A protein surface that sets a β-strand beside a helix poses two chemical problems at once. The strand's backbone needs hydrogen-bond partners in the right register, while the nearby hydrophobic side chains need cover that leaves their polar neighbours satisfied. Here that surface belongs to UDP-N-acetylmuramoylalanyl-D-glutamyl-2,6-diaminopimelate--D-alanyl-D-alanine ligase, a cell-wall synthesis enzyme from Lactobacillales.

Target sequence: MKLTIHEVAQVVGAKNDVSIFEDTQLEKAEFDSRLIATGDLFVPLKGARDGHDFIETAFENGATATLSEKEIANHPYILVDDVLAAFQSLASYYLEKMDVDVFAVTGSNGKTTTKDMLAHLLSTTYKTYKTQGNYNNEIGLPYTVLHMPEGTEKLVLEMGQDHLGDIHLLSELAHPKQPS

Starting minibinder: DDFIEVYIRTRKKKIFFTFQPPFRSGDRSDISRSLFRFVLPVLEKVFPDDDDVLEAIREALERR

The predicted pose of the binder on its target:
Amino acid sequence: MKLTIHEVAQVVGAKNDVSIFEDTQLEKAEFDSRLIATGDLFVPLKGARDGHDFIETAFENGATATLSEKEIANHPYILVDDVLAAFQSLASYYLEKMDVDVFAVTGSNGKTTTKDMLAHLLSTTYKTYKTQGNYNNEIGLPYTVLHMPEGTEKLVLEMGQDHLGDIHLLSELAHPKQPS
Amino acid sequence: DDFIEVYIRTRKKKIFFTFQPPFRSGDRSDISRSLFRFVLPVLEKVFPDDDDVLEAIREALERR
């Protein structure tokens, strides 16, 4: 994603003073501490276990910085009230920054096939990226956006039928607050 | 009944349309025909200035 610590902090509305940290470029935003590589931003999400418990492991694996809901000693961090909301806001910013055409597919049966066929059609002429696996929920959608290769021209998203209104990114893309 | 919703956002336009995919025993060509039959004409009306996108879709549908 090629964003810097200070840029991310500005986008997500960091609550701490990040100017004390070197403004290092970040590689990927990653929520699985086992997948962290050198230069990554760790995104400690809450699930079966609290991702904040793995912040030290993420830095051991090469993280450059972490989002956090708590103060962190000895590591660069970006303090926010809600890590998931920050992750989604960062994805919305990156989507606008990349200036990509978005094709979002939802509905009942056939949405995965429709998404795959549409991405295939677009990929014959354009650099095209699509939802991988079942990454179609409130975590998977921002993850897909932030992992989109630089220079992607067309982004094809698959979405769960009821998630469109729950994700700011997609409600701004598919259902503008002002009727069109 | 089953339906597909497609939302498209570009620099210039936000577009929404729906279609009912024809179902024939899981035949993937039925989904492709629905895409061509319903999606391409809508894209042609909405993206009259983006011939490259429309041509890419048409060319891909003609590939065997």

The binder has 64 residues, so every higher residue number below belongs to the target. Initially, its first strand pairs with target V102, A104 and T106, while its helices touch T114, M117 and Y126. Each design makes one or more swaps in the template, meaning the best design so far. All structures are computer models, and all outcomes are predictions drawn from them rather than measurements.

## Design 1: R9E/E59M

Q: Is R9E/E59M positive, negative or null for predicted affinity?

A: Negative, most likely. Binder R9 forms a salt bridge with target E96 and pairs with the V102 backbone, whereas E59 has no steady partner. The variant cannot be placed reliably on the target. Repulsion between E9 and E96 is a plausible cause, though E59M may contribute.

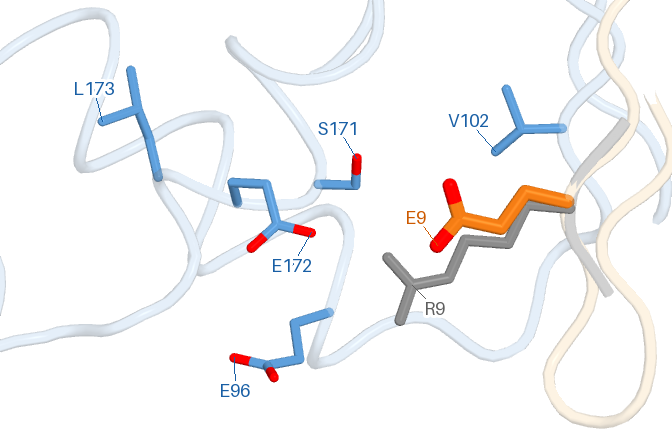
R9E, with the old side chain in gray, the new one in orange, and target residues including E96, V102 and L173 in blue. Here and below, any dashes link polar atoms that lie close in one sampled model; some don't hold up in repeat predictions, and the text doesn't count them.

## Design 2: K14R

Q: Up, down or flat: where does modelled binding go after K14R?

A: Up, and K14R joins the template. On the binder's second strand, both lysine and arginine rest against target P176. Arginine spreads the same charge over a broader group, but the contacts do not explain its advantage.

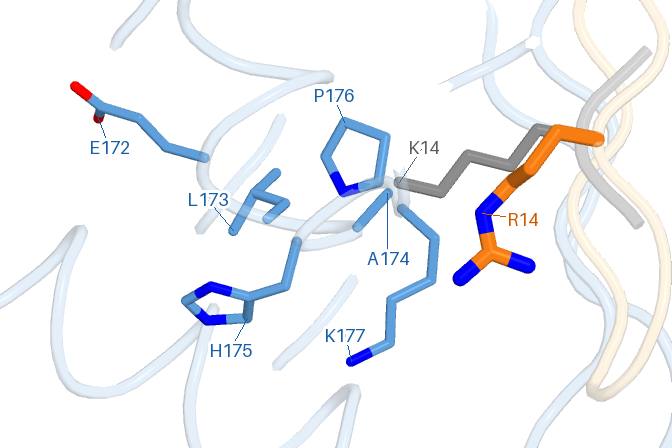
K14R beside target H175, P176 and K177.

## Design 3: A56V

Q: Is A56V a gain, a loss or neutral for computed binding?

A: A loss. In the binder's second helix, A56 makes no lasting contact, while valine reaches target L122, Y126 and K154. Binder A60 and L61 also meet L121, but F47 loses L122 and Y126, and R14 leaves P176. The added bulk seems to displace useful packing.

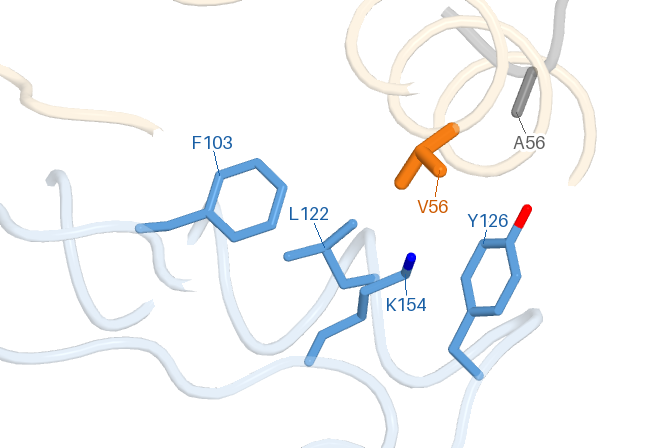
A56V near target L122, Y126 and K154, with the old binder laid onto the new pose.

## Design 4: F3W/R11K

Q: Would F3W/R11K count as an affinity-maturing change?

A: No, it is predicted to erode affinity. Both loop positions keep their partners: W3 holds target G107 and S108, and K11 retains the salt bridge to D99. Farther away, binder V53 loses T125. The local contacts reveal no culprit.

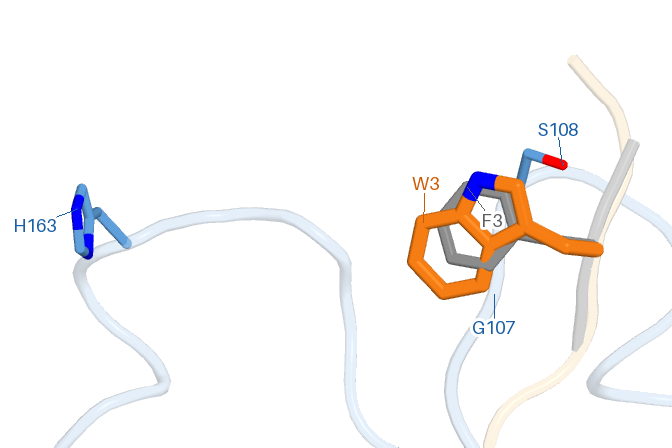
F3W with target G107, S108 and H163.

## Design 5: D2G/Y7A

Q: Does the D2G/Y7A variant gain or lose affinity for the target?

A: It loses a great deal of predicted affinity. Binder D2 hydrogen-bonds to target N109, whereas glycine only grazes S108. A7 preserves the backbone pairing with A104 and the contact with A174. Elsewhere, R9 gains L173 and F47 loses L122 and Y126. A looser loop and alanine's weaker preference for strands could both matter.

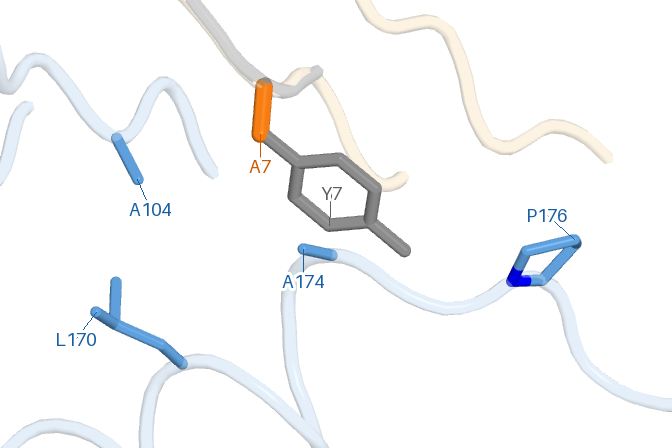
Y7A among target A104, L170, A174 and P176.

## Design 6: V6I/I8N

Q: How does V6I/I8N rate for affinity: positive, negative or null?

A: Negative, by prediction. On the binder's first strand, V6 only brushes target A104 and V105, while I6 reaches T114. N8 stays against F103 and adds hydrogen bonds to D101 and the V102 backbone, as R11 switches its salt bridge from D99 to D101. The new bonds may not repay the cost of putting a polar amide against an aromatic ring, although neither swap is tested alone.

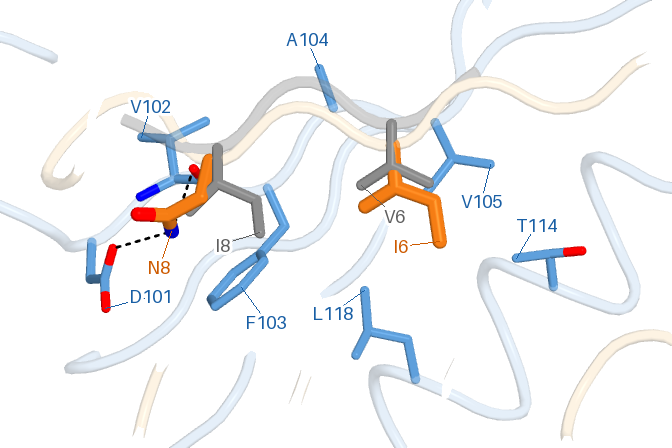
V6I/I8N with target D101, F103, V105 and T114.

## Design 7: V39A

Q: Is binding expected to be up, down or flat after V39A?

A: Down. Neither side chain at this position in the first helix touches the target steadily, yet binder I4 loses target T114 and F47 loses K154. Valine may support the packing that holds other residues in place.

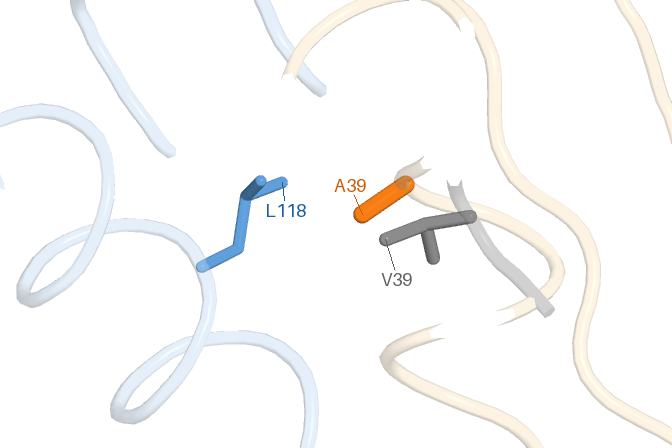
V39A near target L118.

## Design 8: F47Y/V53L

Q: Which label fits the binding of F47Y/V53L: gain, loss or neutral?

A: A predicted gain, and both swaps enter the template. Binder loop residue 47 keeps target F103 and K154, gives up L122 and Y126, and now hydrogen-bonds to D101 and K154. Tyrosine suits such a boundary, offering both a ring and a hydroxyl. In the second helix, L53 trades L121 for L122 while keeping T125 and Y126. The swaps may complement each other, so neither takes sole credit.

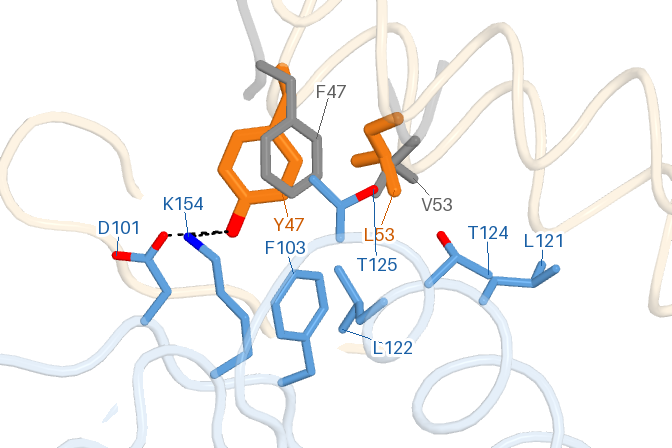
F47Y/V53L with target D101, F103, L122, T125 and K154.

## Design 9: R9L/R14Q

Q: Would R9L/R14Q mature affinity?

A: No, computed affinity falls sharply. Binder L9 keeps the backbone pairing with target V102 and lies against V102 and L170, but the E96 salt bridge disappears. Q14 scarcely reaches H175, where R14 sits in this template. Removing positive charge from both strands probably costs more than leucine's packing returns.

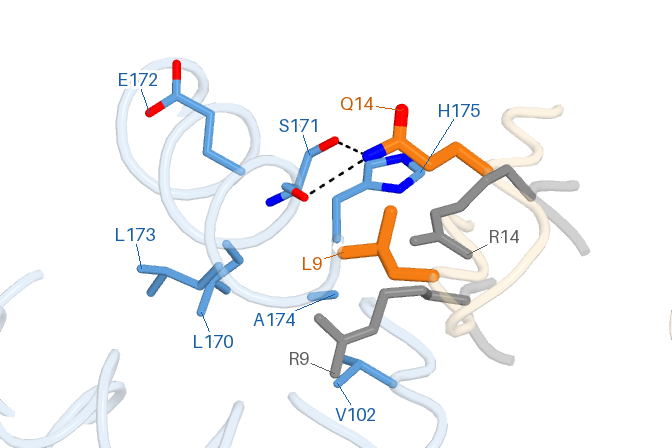
R9L/R14Q with target V102, L170, L173 and H175.

## Design 10: D1Y/L53V

Q: Is affinity gained or lost with D1Y/L53V?

A: Lost, according to the prediction. The binder's first residue only skims target S108 in either form. Shortening L53 preserves its contacts with T125 and Y126 but sacrifices L122. This suggests that leucine's reach matters, though D1Y cannot be cleared.

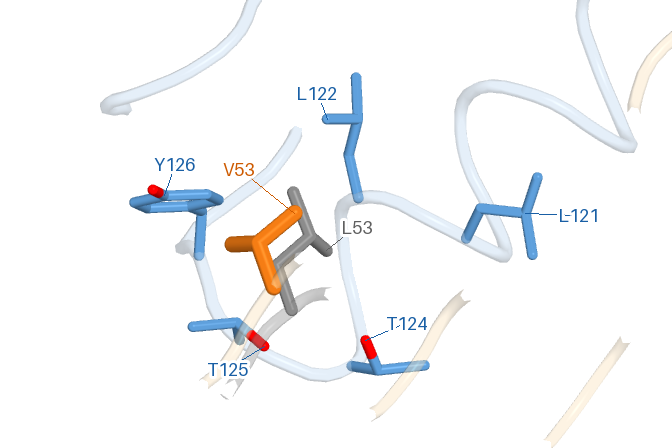
L53V facing target L122, T125 and Y126.

## Design 11: F3W

Q: On its own, is F3W positive, negative or null for modelled affinity?

A: Negative, most likely. Tryptophan keeps the backbone hydrogen bonds to target S108 but exchanges Q161 for T106. Binder R9 gains contacts with V100 and V102, while R11 loses its packing against D99 and V39 loses M117. The larger ring may shift the binder's seating, and could account for design 4 as well.

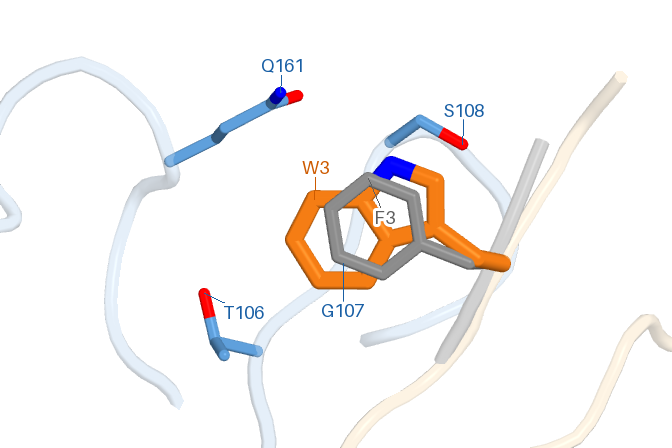
F3W beside target T106, G107, S108 and Q161.

## Design 12: F3W/I57L

Q: Does F3W/I57L send binding up, down or nowhere?

A: Predicted binding goes down. W3 again trades target Q161 for T106, and in the second helix L57 touches L121 just as isoleucine does. The binder's first helix loses contacts, V39 with M117 and L118, and L43 with L122. I57L does not rescue the tryptophan.

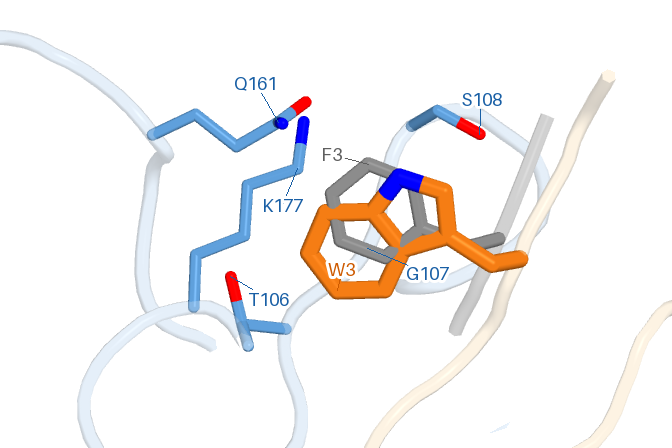
F3W with target T106, S108, Q161 and K177.

## Design 13: L35R/A60V

Q: Gain, loss or neutral: what is L35R/A60V for binding?

A: A computed gain, and the template takes both swaps. In the first helix, L35 covers target T113 and M117, whereas arginine merely brushes M117. In the second, V60 reaches L121, where alanine has no steady contact. Binder V6 also picks up L118. The added hydrophobic packing is a plausible explanation, but the two swaps' effects cannot be separated.

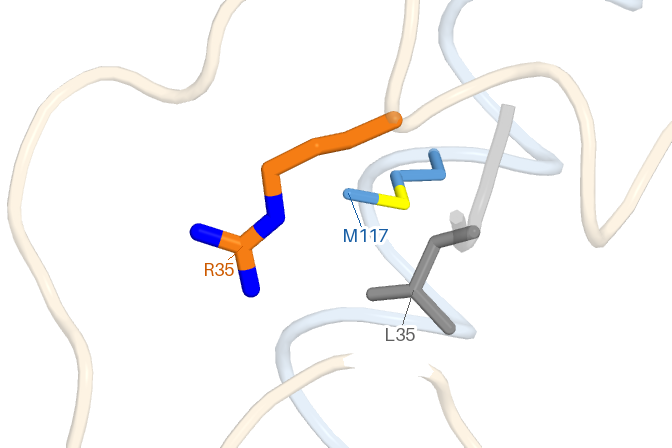
L35R near target M117, with the old binder superimposed on the new pose.

## Design 14: R11K

Q: Is R11K alone an affinity-maturing swap?

A: No, predicted affinity stays about flat, and the template keeps R11. Lysine preserves this loop's salt bridge with target D99 and adds some packing against it. Either positive side chain seems adequate, which further implicates F3W in design 4.

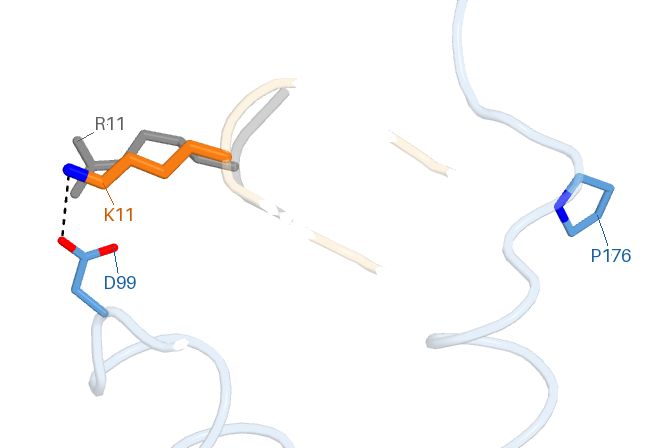
R11K with target D99 and P176.

## Design 15: V6L/R11Y

Q: Does V6L/R11Y gain or lose affinity for the target?

A: It is predicted to lose heavily. In the template, V6 nestles among target F103, V105 and L118, and R11 pairs with D99. The variant has no trustworthy bound arrangement, so its contacts are unknown. Leucine may crowd the strand interface, and neutral tyrosine cannot replace a salt bridge.

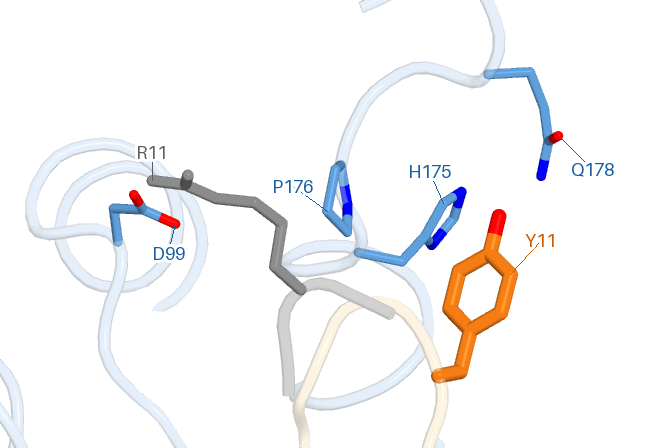
R11Y near target D99, H175 and P176, with the variant laid onto the earlier design's pose.

## What this target wants

The best overall is design 13, which carries K14R/L35R/F47Y/L53 in place of V53/A60V. Its modelled interface is confident, and its predicted binding is far better than that of the starting design.

Final sequence: DDFIEVYIRTRKKRIFFTFQPPFRSGDRSDISRSRFRFVLPVLEKVYPDDDDLLEAIREVLERR

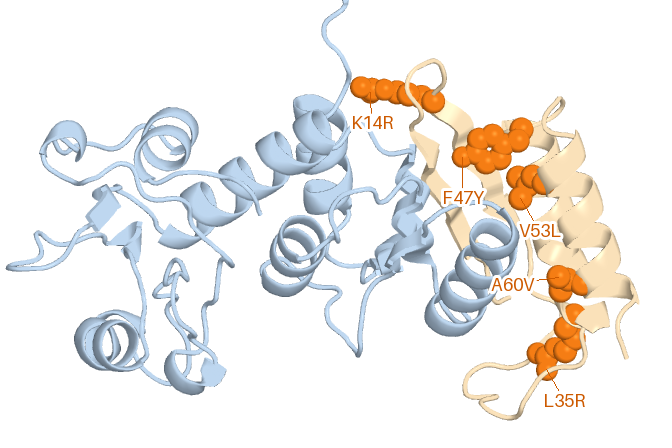
The whole final complex, with the target pale blue, the binder pale orange, and side chains that differ from the start as orange spheres.

The predictions favor a binder that extends the target's sheet, with the backbones of F3, E5, Y7 and R9 pairing with target S108, T106, A104 and V102. Along this stretch, the branched hydrophobic residues I4, V6 and I8 cover T114, V105, L118 and F103. Polar contacts flank it: D2 bonds to N109, and arginine or lysine at 11 meets D99. Arginine is also favored at 14 and appears worth keeping at 9, although the final model shows neither a steady contact for R14 nor the bridge from R9 to E96.

Against the target's helix, the favored surface is largely hydrophobic. Binder F36, F38, V39, V42 and L43 cover the patch around M117 and L118, I57 and V60 meet L121, and L53 lies against T125 and Y126. At the polar rim, Y47 combines ring packing with hydrogen bonds to D101 and K154.

The predictions argue directly against tryptophan at 3, valine at 56 and alanine at 39. Paired swaps also caution against removing the positive charges at 9, 11 and 14, enlarging V6, making I8 polar, or trimming D2, Y7 and L53. Above all, they favor added contacts that leave the rest of the interface well seated.